# Minibinder variants against a BFN domain-containing protein

The target was a BFN domain-containing protein from Spirochaetales; the sequence modelled may be only one domain of it. Structures and binding outcomes alike in this document were computed, not measured.

Target sequence: MMKQHKQAHIIAILYDETQDRPFVLLQVDEISSYISIPIDAFEASSLIMTSESLVTPHPMIHDALAQFLNKHAFKARYVELWGSPLSGYFGCFRYRRLFFQYHLALGPADCLILALRLHLPIYIDISMVSTAQKSIPLHLSNDSGNVQILYLDAHQQFQTFF

Starting minibinder: SEEEERELEELFADPDFGKVLFGFFLLIHRLKNSDLSEEEKRAEFERFLRKHGLLDPDDPATRFFKKQGELFLTNPEEFKRFFRRR

Predicted complex (target, then binder):
């Protein structure tokens, strides 16, 4: 059984105010297609804070995990995502130490936060690639005037501040 | 002070605060890119507070967003410093 993955990148957070629903927009490399992953507002604020390298009064669990990995000589490798709008989305964080490979099942938002924090590749399963769309879905929303988009710039920062 | 830091830590640990915080980031982004006057921007902050039920001046979340909204308008360098401590 052969399994194929494609690399993707976070390019934006989308928010439809009328539905109160944020999404992470991924661009699939090489085929110029897009995948929207629903997240909640807490996860969206976590992504923004991560991209801005903010020091929060309450450490995020992703910061604690990164410290744990570093203290114990683990090397973060990459994250994997799979699923569909029908099945829901799933994720896995892959890491290693010495001769051993490890994985940790995580929600897709947590995988994306880790990838942003640790500068990890994001791989998506071929079944998830098949759900990708050729255009950014915000033009298919209820009202484009009520849809906001926060692009991730070339410095991996959302355009939230001055 | 330690009391102020502990209050802030408890606020940021609340998932409901995190949801409102996302809405605040969206508002800041929209106002930054707008031609609105200062008075119009203040009206937008008042609408944001009302939308999220942030009406009690003794509520820590209400105080936080009122303070940060005012800083965004009048002292953007201090506003940035709060969120970009490195």
């Amino acid at each position: 059984m052969m399994k194929q993955h494609k690399q993707a990148h976070i390019i934006a957070i989308l928010y439809d105010e009328t539905q109160d629903r944020p999404f992470v927009l991924l661009q699939v490399d090489e085929i110029s297609s897009y995948i929207s992953i629903p997240i909640d507002a807490f996860e969206a604020s976590s992504l923004i804070m991560t991209s801005e390298s903010l020091v929060t009064p309450h450490p995020m669990i992703h910061d604690a995990l990164a410290q744990f990995l570093n203290k114990h000589a683990f090397k973060a490798r990459y994250v994997e995502l799979w699923g569909s709008p029908l099945s829901g989305y799933f994720g896995c964080f892959r890491y290693r130490r010495l001769f051993f490979q490890y994985h940790l099942a995580l929600g897709p938002a947590d995988c994306l936060i880790l990838a942003l924090r640790l500068h990890l590749p994001i791989y998506i399963d071929i079944s998830m690639v098949s759900t990708a769309q050729k255009s950014i879905p915000l033009h298919l929303s209820n009202d484009s005037g009520n849809v906001q988009i926060l692009y991730l710039d070339a410095h991996q920062q959302f355009q939230t501040f001055f | 002070s330690e009391e102020e830091e502990r209050e802030l830590e408890e606020l940021f640990a609340d998932p409901d605060f995190g949801k409102v915080l996302f809405g605040f980031f969206l508002l800041i982004h929209r106002l930054k890119n707008s031609d609105l006057s200062e008075e119009e921007k203040r009206a937008e902050f008042e609408r944001f507070l009302r939308k999220h039920g942030l009406l009690d001046p003794d509520d820590p979340a209400t105080r936080f967003f009122k303070k940060q909204g005012e800083l965004f308008l009048t002292n953007p360098e201090e506003f940035k410093r709060f969120f970009r401590r490195r």

The site posed a mixed chemical problem. Much of it was greasy: target Phe42, Ile48, Met49, Leu54, Leu150, Phe161 and Phe162 offered hydrophobic surface that a binder had to cover. Yet it also carried acidic residues, Asp40 and Glu52, and backbone groups at Ser45, Gln159 and Thr160 that could take part in hydrogen bonds.

The starting binder met this mainly with two helices. Helix 2 supplied Phe22 and Phe25 to the hydrophobic surface, and Lys32 to the backbone of target Gln159. Helix 5 supplied Phe79, Phe83 and Arg84, the last forming a salt bridge with target Glu52. This design was the first incumbent.

## 1. L21S, F79M, R86K

Taken together, L21S, F79M and R86K appeared to disfavor binding in the prediction, so the incumbent stayed. In it, binder Leu21 (helix 2) packed on target Met49, Phe79 (helix 5) packed on target Phe161, and Arg86, near the C-terminus, made only slight contact with target Ser53. The variant's own contacts were not modelled reliably. One plausible factor was small, polar serine replacing a hydrophobic side chain beside Met49, but the three mutations were not separated.

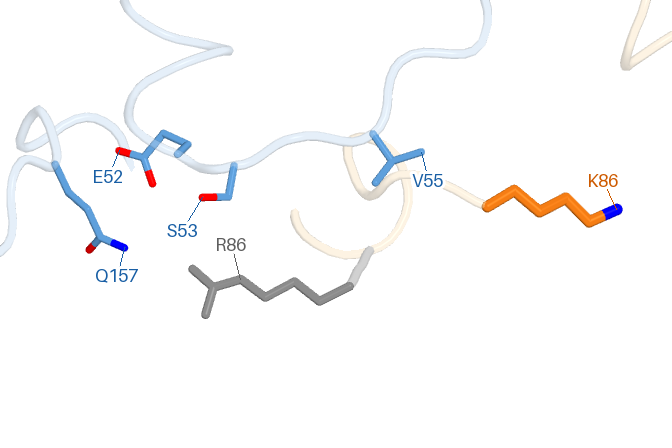
R86K laid onto the earlier design's pose, near target Glu52, Ser53, Val55 and Gln157, with the old side chain gray, the new one orange and the target blue. Dashes in these pictures mark polar contacts in a single prediction; the discussion ignores those that don't recur across predictions.

## 2. L26E, I28A

Relative to the incumbent, L26E with I28A was predicted to strongly disfavor complex formation with the target, and was not carried forward. Binder Leu26, on helix 2, had packed on target Tyr15, Gln148 and Leu150; Ile28 had only grazed Thr160. No dependable pose showed what replaced those contacts. Glutamate's charge probably suited the hydrophobic part of this patch poorly, though I28A may have contributed.

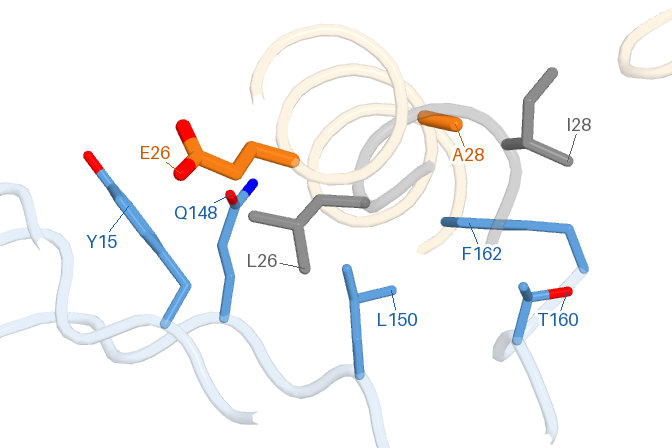
L26E and I28A, with target Tyr15, Gln148, Leu150, Thr160 and Phe162.

## 3. P15L, K19L, L21R

Logged outcome for P15L, K19L and L21R: binder predicted to be much looser than the incumbent, which was kept. On helix 2, Pro15 had no steady target contact, Lys19 packed on target Ala41, and Leu21 packed on target Met49. The new contacts could not be read with confidence. Putting a charged arginine where leucine had met Met49 may have hurt, but the contacts could not apportion the loss.

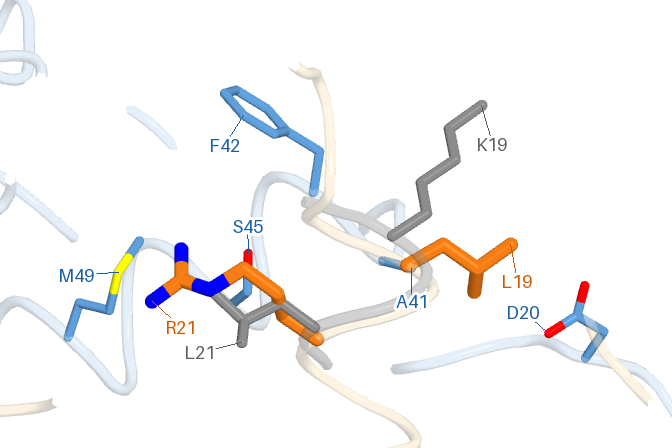
K19L and L21R laid onto the earlier design's pose, with target Asp20, Ala41, Phe42, Ser45 and Met49.

## 4. F25R

With F25R, this binder was predicted to grip the target far worse, and the incumbent remained. Phe25 sat on helix 2 against target Ser45, Ile48, Met49, Thr160 and Phe161. Arginine's replacement contacts were not resolved, but as the only mutation it tied the loss to this position. The likely reason was a charged side chain taking the place of an aromatic one on a largely hydrophobic surface.

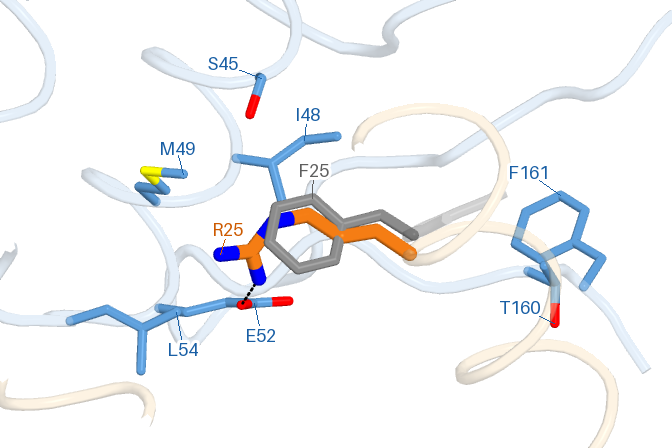
F25R, with target Ser45, Ile48, Met49, Glu52, Leu54, Thr160 and Phe161.

## 5. H29N, K80V, F83W

Taken together, H29N, K80V and F83W appeared to favor binding in the prediction, and the variant became the incumbent. On helix 2, His29 had packed on target Leu150 and hydrogen-bonded through its side chain to the backbone of Gln159; Asn29 kept only the packing. On helix 5, residue 80 stayed on target Phe162 as valine, while residue 83 stayed on Leu54 but moved from Phe161 to Phe162 as tryptophan. Binder Lys32 gained a hydrogen bond to the backbone of Thr160, and Phe25 lost its packing there. Tryptophan's larger aromatic surface may have helped, but the gain belonged to the set.

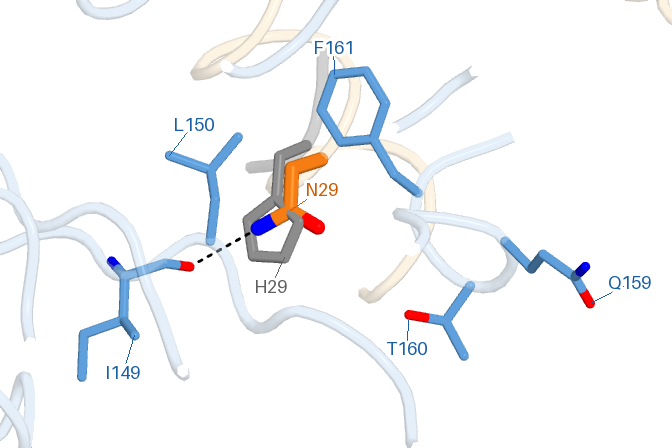
H29N, with target Ile149, Leu150, Gln159, Thr160 and Phe161.

## 6. I28V, N29H, W83F

Relative to the incumbent, I28V, N29H and W83F together were predicted to disfavor complex formation with the target, and were dropped. Two of them reversed mutations from the previous variant. His29 regained its hydrogen bond to the backbone of target Gln159 and packed on Leu150 and Gln159. Phe83 returned to Leu54 and Phe161, Val28 lost Ile28's packing on Phe161, and Lys32 lost its bond to the Thr160 backbone. The histidine's extra contacts evidently did not offset the rest, perhaps because two hydrophobic side chains had shrunk.

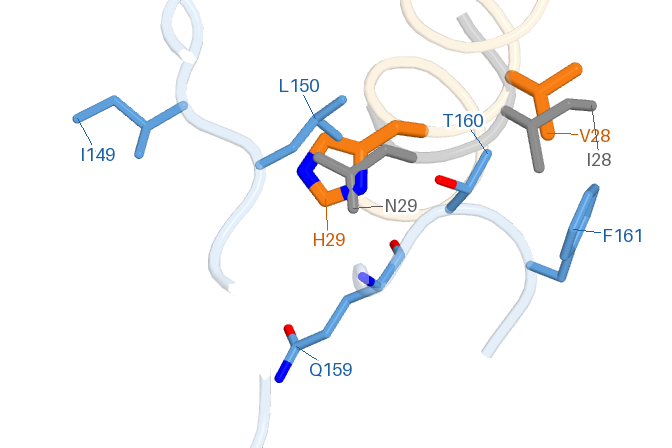
N29H and I28V, with target Ile149, Leu150, Gln159, Thr160 and Phe161.

## 7. N29G, R84L

Logged outcome for N29G and R84L: binder predicted to be much looser than the incumbent, which stayed in place. Asn29 had packed on target Leu150, and Arg84, on helix 5, had held a salt bridge with target Glu52. The variant's contacts were not reliably placed, but leucine cannot form a salt bridge and glycine has no side chain to pack. Either loss could have mattered.

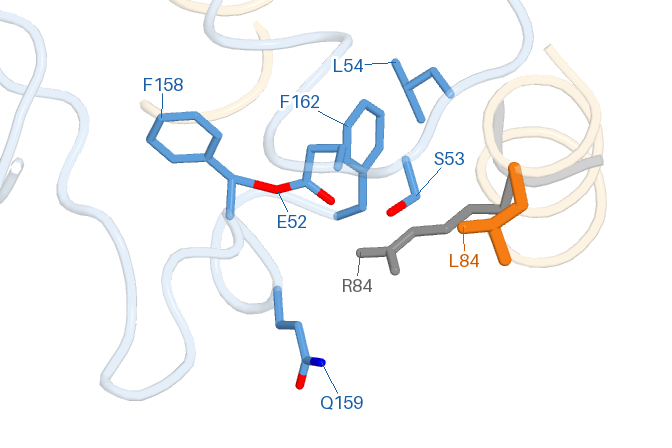
R84L laid onto the earlier design's pose, with target Glu52, Ser53, Leu54, Phe158, Gln159 and Phe162.

## 8. L26V

With L26V, this binder was predicted to grip the target about the same, and the incumbent was retained. Leu26 had packed on target Tyr15, Gln148 and Leu150; Val26 kept Tyr15 and Leu150 but not Gln148. Valine is smaller but still hydrophobic, which probably explains why so little changed.

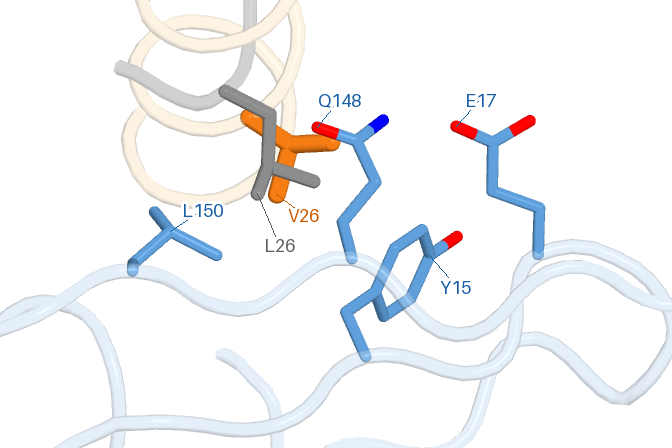
L26V, with target Tyr15, Glu17, Gln148 and Leu150.

## 9. G18M

Taken on its own, G18M appeared to favor binding in the prediction, and it was carried forward in a new incumbent. Gly18, on helix 2, had offered only a backbone hydrogen bond to target Ser45. Met18 kept that bond and added packing on target Phe42. Nearby, binder Lys19 also reached Phe42 and the backbone of Phe22 bonded to Ser45, while Leu21 lost its packing on Met49 and Leu26 lost Gln148. The likely benefit was a hydrophobic side chain where there had been none.

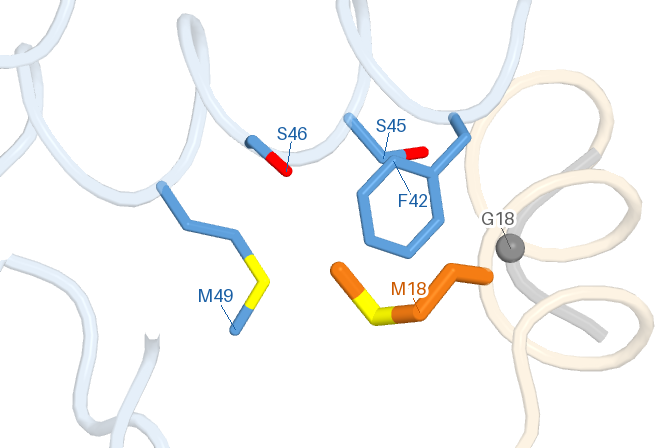
G18M, with target Phe42, Ser45, Ser46 and Met49.

## 10. F25V, W83Y

Relative to the incumbent, F25V with W83Y was predicted to strongly disfavor complex formation with the target, so neither was kept. Phe25 had packed on target Ile48, Met49, Leu54, Phe161 and Phe162. Trp83 had covered Leu54 and Phe162 and shared a backbone-to-backbone hydrogen bond with Val55. No trustworthy contacts emerged for the replacements. Both were smaller than the residues they replaced, so lost hydrophobic coverage was a reasonable suspicion.

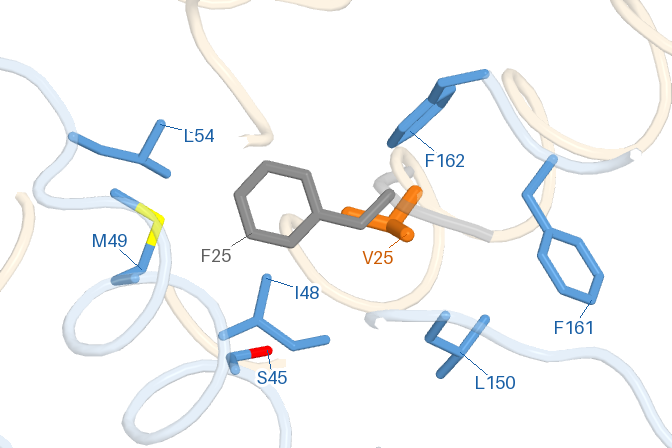
F25V, with target Ser45, Ile48, Met49, Leu54, Leu150, Phe161 and Phe162.

## 11. P15R, L21I

Logged outcome for P15R and L21I: binder predicted to be tighter than the incumbent, which it replaced. Pro15, at helix 2, had packed on target Phe42; Arg15 kept that contact and added a salt bridge with target Asp40. Residue 21 made only marginal contact before and after, near Ser45 and Met49 as leucine and near Ser45 alone as isoleucine. The new pairing of opposite charges was the likelier source of the gain, though this variant alone could not prove it.

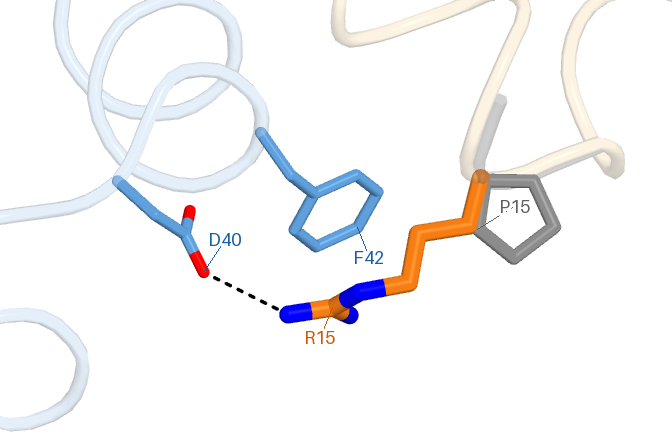
P15R, with target Asp40 and Phe42.

## 12. E9D, I21V, R85Y

With E9D, I21V and R85Y, this binder was predicted to grip the target far worse, and the incumbent held. Residue 9, on helix 1, moved from target His58 to Pro57. Val21 still only grazed Ser45, and Tyr85 lost Arg85's slight contact with Val55. Elsewhere, Lys32 lost its hydrogen bond to the Thr160 backbone and Arg84 its packing on Leu54. These modest shifts did not clearly explain so large a drop.

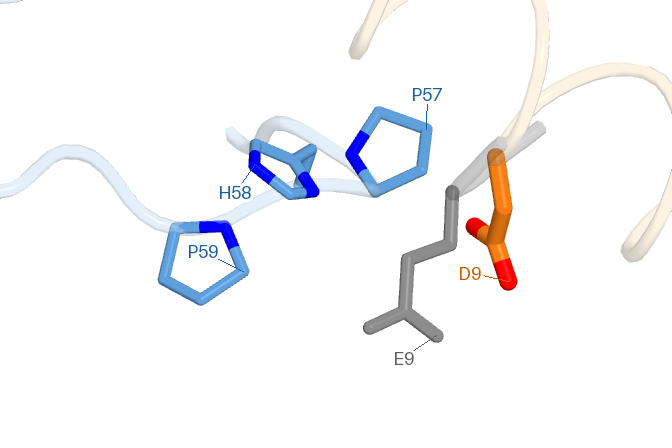
E9D, with target Pro57, His58 and Pro59.

## 13. M18G

Taken on its own, M18G appeared to disfavor binding strongly in the prediction, and Met18 stayed in the incumbent. Met18 had packed on target Phe42 and Met49 and held a backbone hydrogen bond to Ser45. Gly18 made only marginal contact with Ala41, Phe42 and Ser45. Binder Phe22 also lost its backbone bond to Ser45, and Lys19 lost Phe42. New packing by Phe25 on Thr160 and Trp83 on Phe161 did not compensate. Loss of the hydrophobic side chain was the simplest explanation.

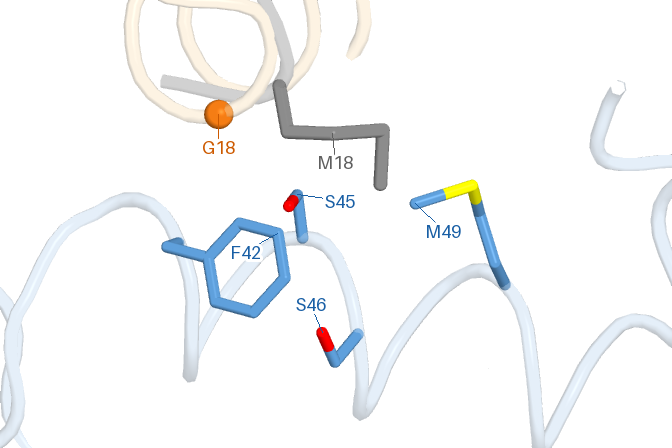
M18G, with target Phe42, Ser45, Ser46 and Met49.

## 14. E9K, F79M

Relative to the incumbent, E9K with F79M was predicted to disfavor complex formation with the target, and was set aside. Residue 9 moved from target His58 to Pro57, and residue 79 from Phe162 to Phe161. Binder Phe25 lost Leu54, and Lys32 lost its packing on Phe161. Replacing aromatic phenylalanine with methionine may have weakened the fit, but E9K was not ruled out as a cause.

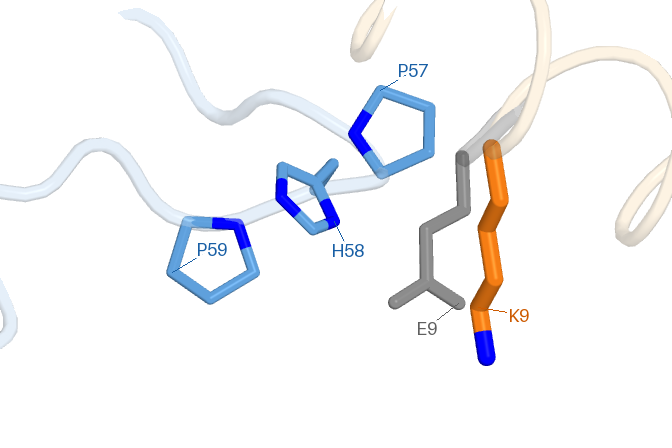
E9K, with target Pro57, His58 and Pro59.

## 15. I21L

Logged outcome for I21L: binder predicted to be on par with the incumbent, which kept Ile21. Isoleucine had only grazed target Ser45; leucine grazed Ser45 and Met49. The two side chains are similar in size and hydrophobicity, consistent with the result. It also suggested that P15R had supplied most of the earlier gain shared with L21I.

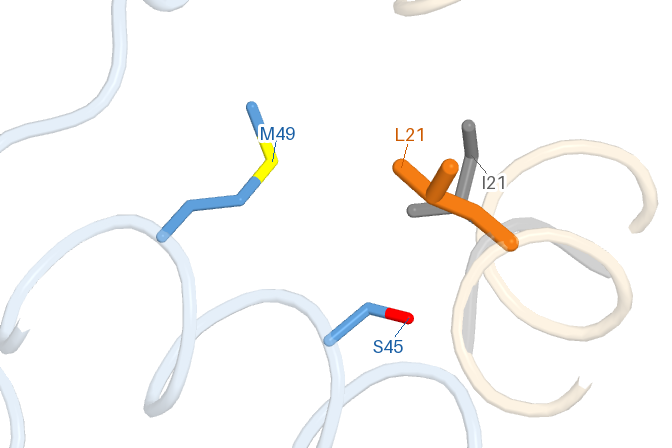
I21L, with target Ser45 and Met49.

## 16. F12Q, A13L, F22Y

With F12Q, A13L and F22Y, this binder was predicted to grip the target far worse, and the incumbent stayed. On helix 1, Phe12 had packed on target Met49 and Pro57, and Ala13 on His58. On helix 2, Phe22 had packed on Ile13, Tyr15, Pro22, Ala41, Ala44 and Ile48. The replacements had no reliable pose. Added polarity at 12 and 22 may have suited these mostly hydrophobic contacts badly, but no single mutation could be blamed.

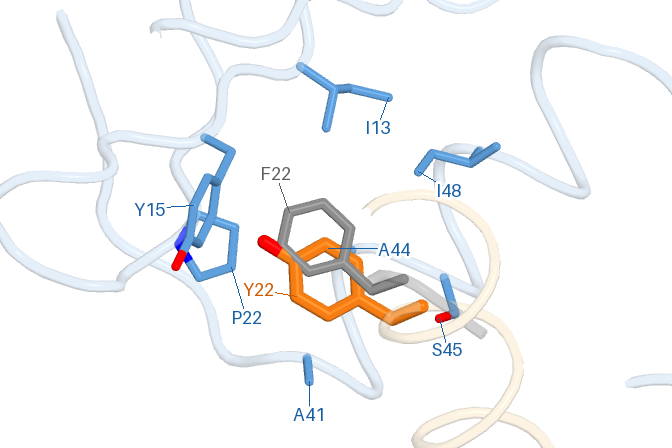
F22Y, with target Ile13, Tyr15, Pro22, Ala41, Ala44, Ser45 and Ile48.

## 17. E9K, F22V, R85N

Taken together, E9K, F22V and R85N appeared to disfavor binding strongly in the prediction, and none was adopted. Glu9 had packed on target His58, Arg85 had barely met Val55, and Phe22 had held its broad hydrophobic contacts. The new contacts remained unresolved. Valine's smaller, non-aromatic side chain probably left part of the Phe22 surface uncovered, though the other two mutations could have added to the loss.

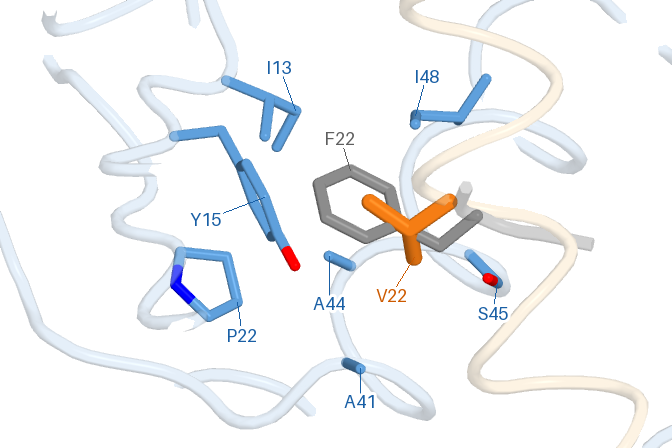
F22V, with target Ile13, Tyr15, Pro22, Ala41, Ala44, Ser45 and Ile48.

## The final design

The best design overall was the variant that introduced P15R and L21I, which also carried G18M, H29N, K80V and F83W. It was predicted to bind far better than the starting design.

Final minibinder: SEEEERELEELFADRDFMKVIFGFFLLINRLKNSDLSEEEKRAEFERFLRKHGLLDPDDPATRFFKKQGELFLTNPEEFVRFWRRR

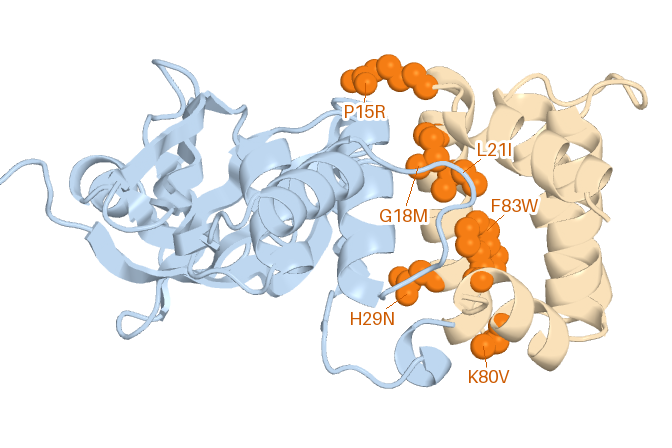
The whole final complex, target pale blue and binder pale orange, with side chains that differ from the start shown as orange spheres.

## What this target wants from a binder

The predictions favored a hydrophobic core on helix 2. Position 25 wanted a large aromatic: arginine alone was costly, and valine was part of a much weaker variant. Phenylalanine at 22 looked similarly important, although tyrosine and valine were tested there only in company. Position 18 had the clearest evidence: methionine helped when added and its removal hurt, consistent with its packing on target Phe42.

Around that core, position 26 tolerated leucine or valine, while glutamate appeared in a poor combination. Position 21 accepted leucine or isoleucine; serine and arginine came only in losing sets. Tryptophan at 83 and phenylalanine at 79 were the favored choices on helix 5, but their replacements were never tested alone.

Charge seemed useful where it met an opposite charge: Arg15 with target Asp40, and probably Arg84 with target Glu52. Lys32, never mutated, reached backbone at target Gln159 and Thr160. The predictions therefore favored keeping broad hydrophobic side chains over the greasy surface, placing basic ones beside its acidic residues, and avoiding charged or undersized replacements at the core. Evidence at positions 9 and 85 was too entangled for a firm rule.